# Tuning a minibinder against a class II aldolase/adducin domain protein

The target is a class II aldolase/adducin N-terminal domain-containing protein from Actinomycetota.

Target sequence: MSKLAKELTNLSRKAGEPAADLTIQAEGNAAVFDRKKNMFLVKASGVIMGNATEEDWVWLELGNCVEILEDARKNGSSEKLIAALNAILASSKNTDGQVRKASIETLVHVVAFHAMEVDWSLHTHPTPVVALAASKDGAKHYSGTVFPDEAVMCGPVPLFLPFANPGLDLGLGVFLGVLEYQQKHGRNPGQIILGNHGLCTFGVGARDALGATEIAVKAARIRLGALSAGGISFVPSDAAEAIAFRPDEILRKRLLAREGLSK

Starting binder sequence: RRYFFLSDDGLLSPKEQAEYRRRFRRLQKAMQSFDRFFDKHNGDVSLFDDNGSSPKGRKLRRRYRRYARAWESLMRFKRRLRRRHRR

Predicted starting complex, target first:
């Protein structure tokens, strides 16, 4: 069995714990990129994250998925490109060579690996985040960070994207949003809020992605509480940026990612 | 406290924005270099506590110092901008 499939299974089971309120039923997915092989593992369709096994992750070539995204970026989404994507997703194989259909949300992870150069990608539906993502002024509520740990773990400026249909349209929307964010800020987003949908977080390691999710959930609860108390006051943008990239905070983030410990 | 200097706020001249982005890129590269090296060794914090006795510990500390210097360089630049734009 692949070492990466073991790590994904561990991440998936943690993200799928009922008490975490991150996924229910077959919601959510995760993926990891093997940079040497230019291939990635992603959740097979229909898998319940809390019950995932090492056989529930399927291999895909990054290049094939990037070609679909780049064609869509240049020419727009089309039925032909949707069909091409679905053919790729339907033919994927797990480490044991069994054909399993890959998650319809695969292209979100492809954007992370291709455009953001991270190795781990986690997508969840945390209730407080989805509540804000479904709120009237959702993008406004994500125009900054609400406390220092959010800036450190999730980046100093969230990326909020409007609703898009699952599959190619969502992947394209995330791709365009990340490219625009990079041009504007000169860096990658640490959390992406998908309107009426959920949350994406990332990392160099699995624990980074999960830790960012945990803090994003807390930050969403803080947003909801602040709205009840009369509105949100964000950490000032310059302070959030300074805090987010402060060497001692990044070292603390890495220490918190250490196996079996909480500090 | 008086000013927030983010490139997306439009408070900086084009020349100041370019210098900000150059320093931030240097910081980002140094941070990523540290992060990837630390992750490669499974976050083994004992490499930080070895008092420089191991080759891996020396490499990790060198990357952390480079990262810290890049961050300090950006902070000094931001302080200069605050003084320049203060009246």
């Amino acid at each position: 069995m692949s070492k990466l499939a073991k790590e994904l299974t561990n991440l998936s089971r943690k993200a799928g714990e009922p008490a975490a309120d991150l996924t229910i039923q077959a919601e959510g997915n995760a993926a990891v990129f093997d940079r040497k092989k230019n291939m990635f593992l992603v959740k097979a369709s229909g898998v319940i994250m809390g019950n995932a096994t090492e056989e529930d992750w399927v291999w895909l070539e990054l290049g094939n998925c990037v070609e679909i995204l780049e064609d869509a970026r240049k020419n727009g989404s089309s039925e032909k490109l949707i069909a091409a994507l679905n053919a790729i997703l339907a033919s994927s194989k797990n480490t044991d060579g069994q054909v399993r259909k890959a998650s319809i949300e695969t292209l979100v992870h492809v954007v992370a690996f291709h455009a953001m150069e991270v190795d781990w990608s986690l997508h969840t539906h945390p209730t407080p985040v989805v509540a804000l993502a479904a709120s009237k002024d959702g993008a406004k509520h994500y125009s900054g960070t609400v406390f220092p740990d959010e800036a450190v773990m999730c980046g100093p400026v969230p990326l909020f994207l409007p609703f898009a249909n699952p599959g190619l349209d969502l992947g394209l929307g995330v791709f365009l949003g990340v490219l625009e964010y990079q041009q504007k800020h000169g860096r990658n987003p640490g959390q992406i809020i998908l309107g009426n949908h959920g949350l994406c977080t990332f990392g160099v390691g699995a624990r980074d992605a999960l830790g960012a999710t945990e803090i994003a959930v807390k930050a969403a609860r803080i947003r909801l509480g602040a709205l009840s108390a009369g509105g949100i006051s964000f950490v000032p943008s310059d302070a959030a940026e300074a805090i987010a990239f402060r060497p001692d905070e990044i070292l603390r983030k890495r220490l918190l990612a250490r196996e079996g410990l909480s500090k | 406290r008086r000013y927030f200097f983010l490139s997306d706020d439009g408070l900086l001249s084009p020349k100041e924005q370019a210098e900000y982005r150059r320093r931030f890129r240097r910081l980002q590269k140094a941070m990523q270099s540290f992060d990837r090296f630390f992750d490669k060794h499974n976050g083994d914090v004992s490499l930080f506590d070895d008092n420089g006795s191991s080759p891996k510990g020396r490499k990790l500390r060198r990357r952390y110092r480079r990262y810290a210097r890049a961050w300090e360089s950006l902070m000094r630049f931001k302080r200069r901008l605050r003084r320049r734009h203060r009246r």

Structures and outcomes alike are computed rather than measured, with each effect judged by comparing predicted interfaces.

## Step 1: F5->R/L6->T

Both residues sit in the binder's N-terminal loop, where they only graze target D238 and E241. The pair is predicted to be neutral, so the starting design remains the reference. R5 finds no stable partner, T6 brushes target H185 and S237, and binder V45 leaves target L255. The original side chains probably contribute little.

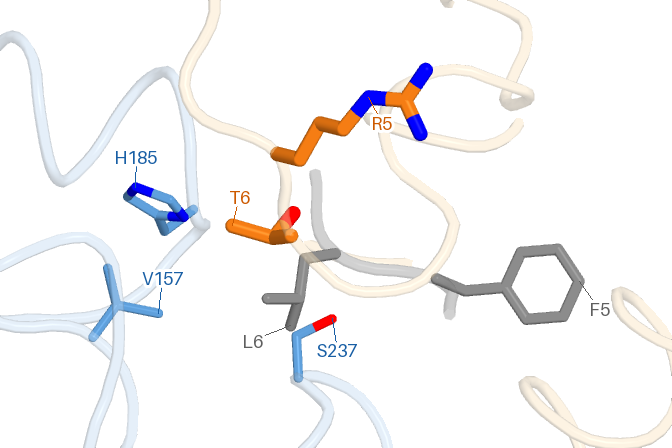
F5->R/L6->T near target V157, H185 and S237, with the old binder overlaid on the new pose, old side chains in gray, new ones in orange and target residues in blue. Dashes in these pictures mark polar contacts in a single prediction; the description keeps to bonds found in a majority of the models.

## Step 2: D35->Q

D35, on binder helix 1, forms a salt bridge with target R254. The mutant ranks far better and becomes the reference. Q35 lies against target V204, I250 and R254, and I suspect its extra methylene lets it reach a hydrophobic patch that aspartate cannot. More of the helix engages too: binder R25 pairs with target E117, binder Q28 hydrogen-bonds to the backbone of target N188, and binder Q32 meets target V204.

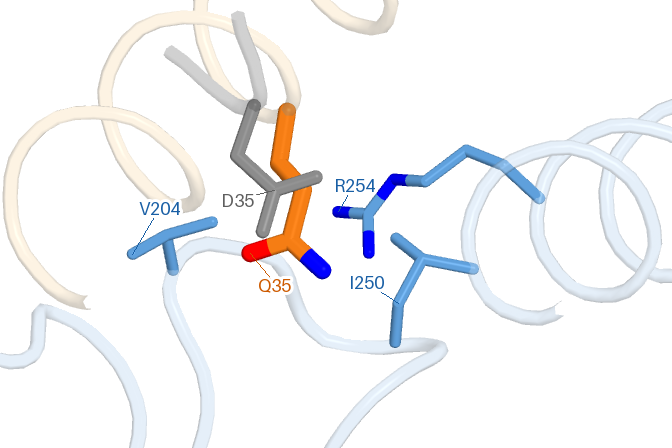
D35->Q beside target V204, I250 and R254.

## Step 3: L6->Q/D49->L

In the binder's loops, L6 skims target K184, H185 and E241, while D49 has no consistent contact. The ranking hardly moves, and the reference stays. Neither new side chain settles on the target. Binder R25 loses its salt bridge to target E117, which suggests that this bridge matters little.

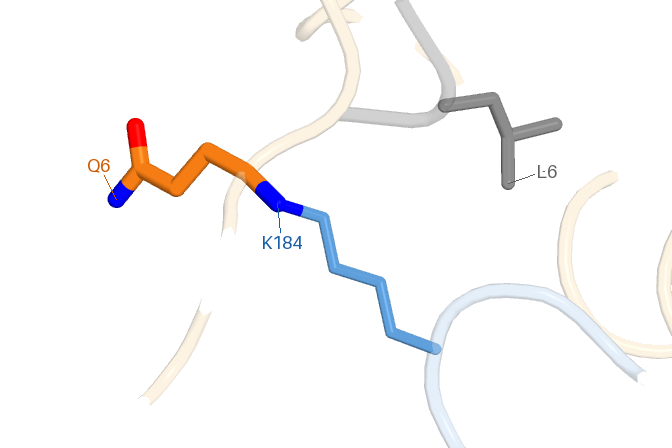
L6->Q near target K184, with the old binder overlaid on the new pose.

## Step 4: F4->M/F5->N/N42->D

These are all binder loop positions: neither phenylalanine holds a contact in the reference, and N42 just reaches target R258. The combination is predicted to be beneficial and is carried forward. N5 hydrogen-bonds to target S237, while M4 and D42 only graze target D238 and R258, respectively.

Binder Y3 and D39 gain packing with target P236 and R254, respectively, and binder D8 pairs with target K184, although binder R25 loses its bridge. A small polar residue at position 5 plausibly suits the serine opposite, but no single mutation can take the credit.

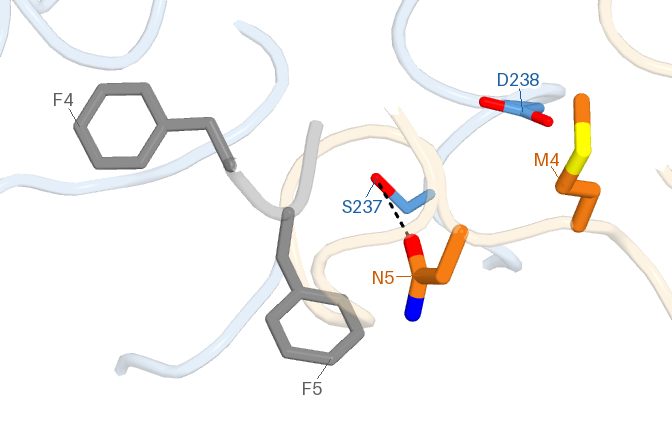
F4->M/F5->N near target S237 and D238, with the old binder overlaid on the new pose.

## Step 5: Y3->I/R21->Q

Binder loop residue Y3 rests on target P236 and A239. R21, on helix 1, hydrogen-bonds to the backbone of target Q183 and lies against target Q183 and G186. This variant ranks worse and is set aside. I3 only brushes target D238, and Q21 keeps the hydrogen bond but no longer packs against target Q183. Lost surface contact at either site could account for the decline.

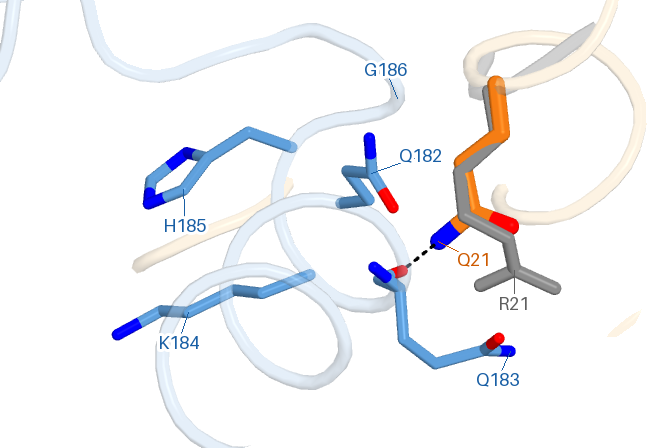
R21->Q alongside target residues Q182 to G186.

## Step 6: R36->Q/F48->Y/Y64->G

On binder helix 1, R36 forms a salt bridge with target D119, bonds to the backbone of target E117 and touches target V204, though it sits near the like charge of target R35. Binder loop residue F48 meets target L251. Y64, on helix 2, covers target P247 and L251 and bonds to the backbone of target D248.

Together the mutations are predicted to be strongly deleterious, and the reference stands. The binder can no longer be placed reliably, so its new contacts cannot be interpreted. Glycine removes a ring and may destabilize helix 2, while glutamine cannot form the salt bridge, but F48->Y may contribute as well.

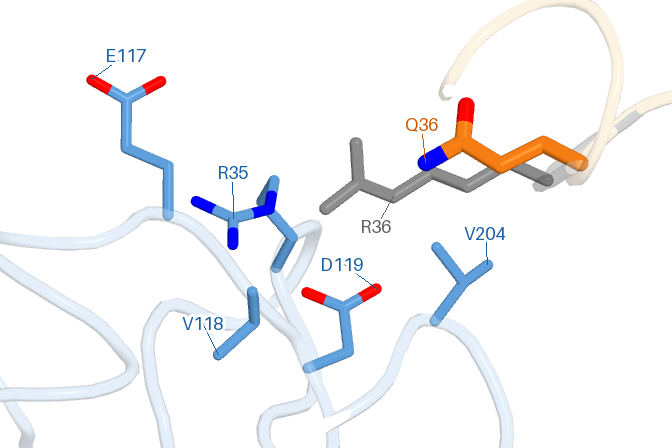
R36->Q with target R35, E117, D119 and V204.

## Step 7: L27->R/F38->M

Both are hydrophobic residues of binder helix 1, with L27 against target F245 and F38 against target R254 and L255. The result ranks worse and is not kept. R27 still touches target F245 and adds a salt bridge to target E241, while M38 contacts target L251 and R254.

Binder D39 gains contact with target V204, but binder Y20 loses its hydrogen bond to target E241, and binder D8 and Q17 lose their bonds to target K184. The new charge pair apparently fails to repay these losses or the missing aromatic ring.

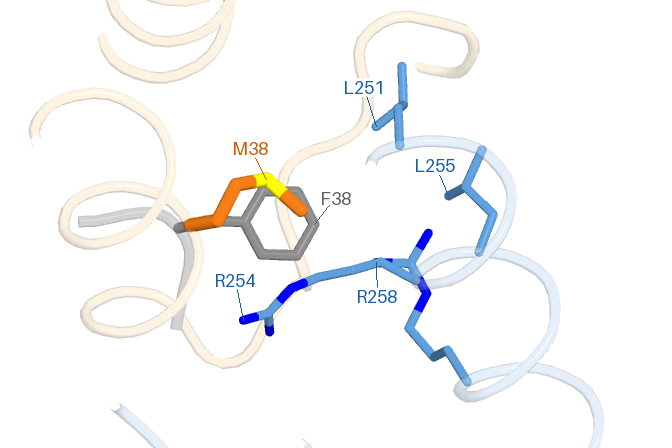
F38->M among target L251, R254, L255 and R258.

## Step 8: L47->E/Y64->F

Binder loop residue L47 has no regular partner, whereas Y64 lies over target P247 and L251 and bonds to the backbone of target D248. The predicted effect is neutral, leaving the reference unchanged. E47 stays free, and F64 keeps the packing without the hydrogen bond. At position 64, the ring seems to matter more than the hydroxyl.

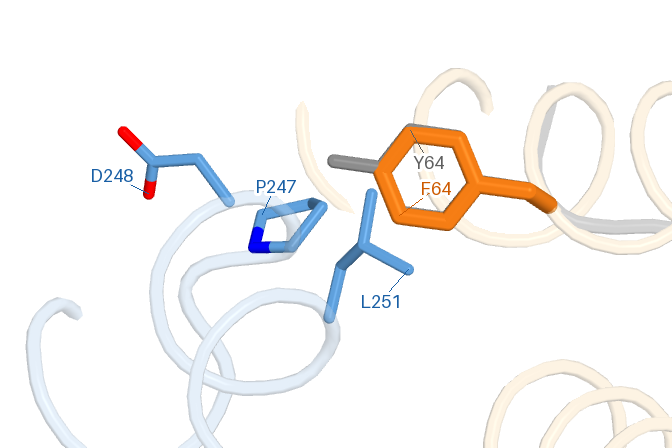
Y64->F beside target P247, D248 and L251.

## Step 9: M4->N/Y20->R/F24->Q

Binder M4 grazes target D238. On helix 1, Y20 hydrogen-bonds to target E241, and F24 spreads over target G186, R187, E241 and F245. The variant ranks level with the reference, which is retained.

N4 brushes target P158, L159 and F160, R20 has no lasting partner, and binder Y3, D8 and Q17 lose interactions. Q24 stays against target G186 and R187 and hydrogen-bonds to the latter. That bond may compensate in part, but the contacts do not fully explain the tolerance.

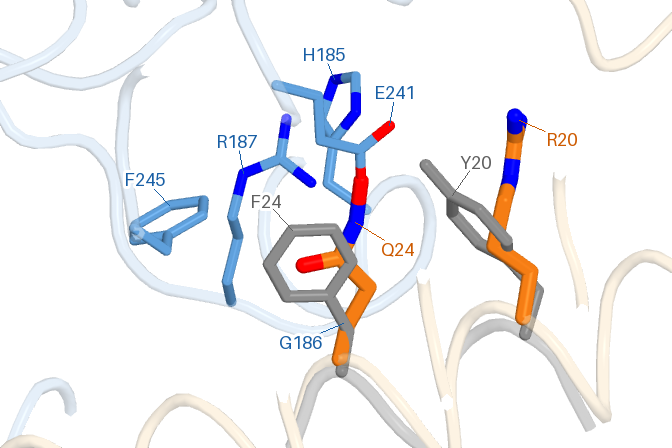
Y20->R/F24->Q with target G186, R187, E241 and F245.

## Step 10: F38->R/F48->Y

Binder F38 leans on target R254 and L255, and binder F48 on target L251. This pair ranks far worse and is discarded. R38 makes no stable contact, while Y48 touches target L251 and R254. Binder F34 and Y64 gain packing nearby, but binder D8, Q17 and F24 lose contacts around target K184 and G186.

An arginine facing target R254 is plausibly repelled, and the phenyl ring's packing is gone. Still, F48->Y also appears in step 6, so I would not rule it out.

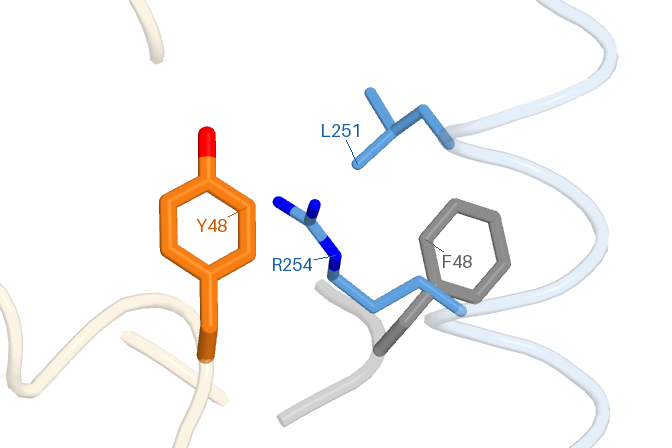
F48->Y near target L251 and R254, with the old binder overlaid on the new pose.

## Step 11: D9->L/W71->Y

D9, in the binder's N-terminal loop, has no settled contact. W71, on helix 2, bonds to the backbone of target A242 and covers target F245, R246 and P247. The double mutant ranks better and takes over as the reference.

L9 nestles against target K184 and H185, with a main-chain hydrogen bond to the backbone of K184. Y71 preserves the tryptophan's interactions and adds packing against target A242. Binder S7 and Y20 gain contacts with target H185 and G186, respectively, binder D8 trades its salt bridge for packing, and binder Q17 and R21 give up some contact. A better-seated loop, a snugger ring or both could explain the gain.

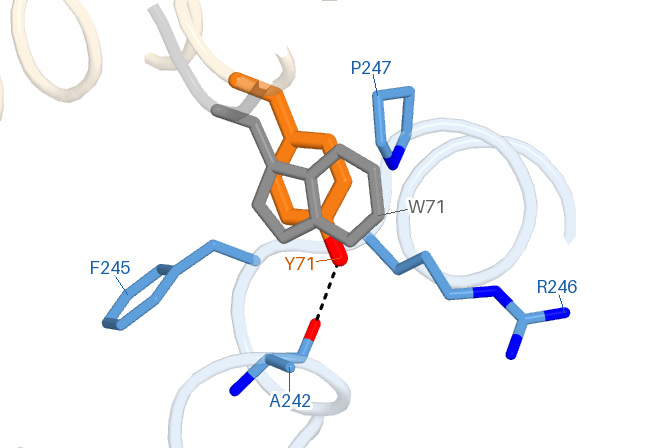
W71->Y against target A242, F245, R246 and P247.

## Step 12: Y67->F

Y67, on binder helix 2, hydrogen-bonds to the backbone of target F245 and rests on target P247 and I250. Removing its hydroxyl is predicted to be neutral, and the reference keeps tyrosine. F67 retains the packing, so the hydrogen bond appears dispensable, perhaps because it only offsets the cost of taking the hydroxyl out of water.

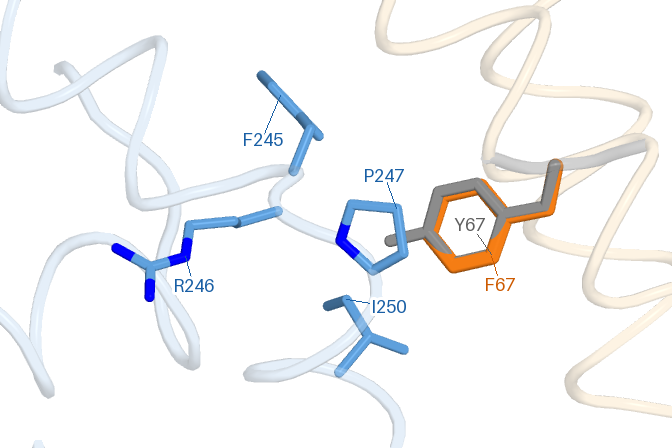
Y67->F beside target F245, P247 and I250.

## Step 13: F38->L/V45->L

Binder F38 now spans target L251, R254 and L255, while binder loop residue V45 skims target R258. The change is predicted to be deleterious and is dropped. L38 reaches only target R254, and L45 has no consistent partner. Binder D42 gains a salt bridge to target R207, but binder Q32 and A68 lose contacts with target E117 and P247, respectively. Leucine is probably too small to replace the ring, although position 45 changes too.

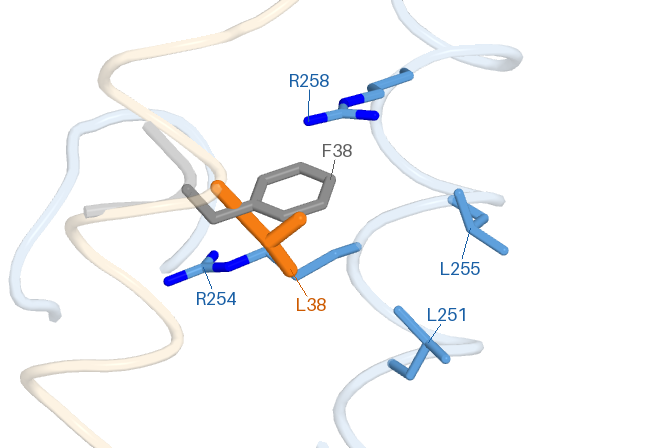
F38->L among target L251, R254, L255 and R258.

## Step 14: L6->Q/F48->D

In the current binder's loops, L6 lightly touches target D238, and F48 no longer holds a contact. The variant ranks about the same and is not adopted. Q6 grazes target S237 and D48 remains unengaged. Binder Y20 adds packing with target R187, and binder D42 pairs with target R258, without evident benefit. Position 48 presumably tolerates aspartate because it contributes little in this pose.

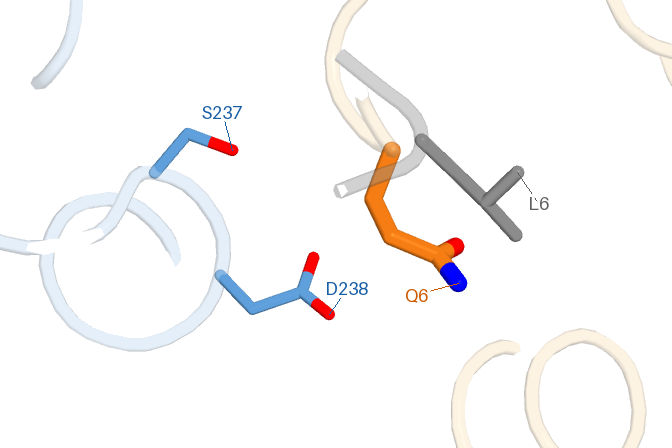
L6->Q near target S237 and D238.

## Step 15: Q35->E

Binder Q35 sits against target V204, I250 and R254. Glutamate is predicted to be neutral here, so glutamine stays. E35 keeps the same packing and restores the salt bridge to target R254. Since the charge can return without penalty, the gain in step 2 most likely comes from side-chain length.

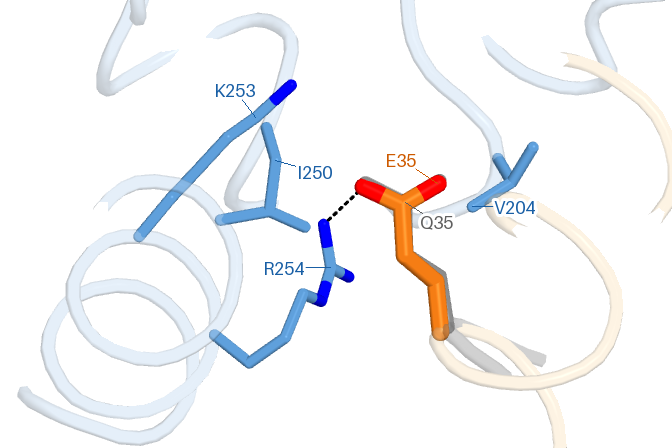
Q35->E with target V204, I250, K253 and R254.

## The final design

The best design is the reference from step 11, which carries F4->M/F5->N/D9->L/D35->Q/N42->D/W71->Y. It ranks far better than the start, and its interface is predicted with confidence.

Final binder sequence: RRYMNLSDLGLLSPKEQAEYRRRFRRLQKAMQSFQRFFDKHDGDVSLFDDNGSSPKGRKLRRRYRRYARAYESLMRFKRRLRRRHRR

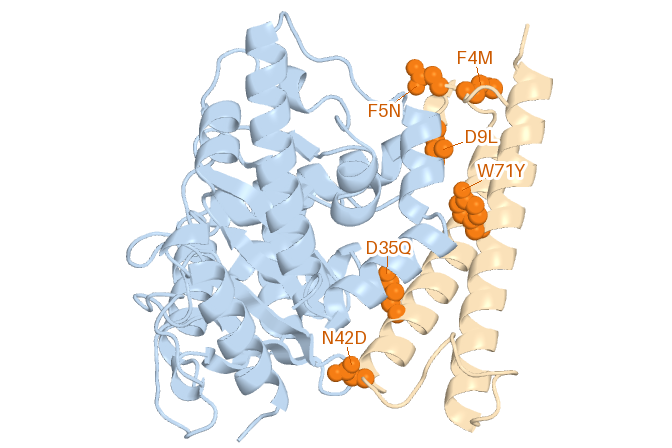
The final complex, with the target in pale blue, the binder in pale orange and side chains that differ from the start as orange spheres.

## What this target wants from a binder

The predictions favor close packing over target V204, F245, P247, I250, L251 and L255. The clearest preference is at binder position 35, where glutamine or glutamate reaches a patch that aspartate misses. Binder position 38 appears to want phenylalanine: every variant with methionine, leucine or arginine there ranks worse, though each carries another mutation.

On binder helix 2, aromatic rings at 64, 67 and 71 surround target P247. Tyrosine or phenylalanine serves at 64 and 67, and tyrosine at 71 is favored together with leucine at 9. Binder L9 and N5 tie the N-terminal loop to target K184, H185 and S237, though neither is tested alone. Binder L27 and M31 cover target F245, while binder R36, K78 and R82 supply positive partners for target D119, D238 and E241; their individual worth is unknown.

The predictions argue against shrinking or charging binder F38, shortening Y3 and R21 together, and the combination that puts glycine at 64 and glutamine at 36. Tyrosine at 48 is also suspect. An added salt bridge does not reliably raise the ranking, so the safer choice is a side chain with the length and shape to cover the target's hydrophobic surface.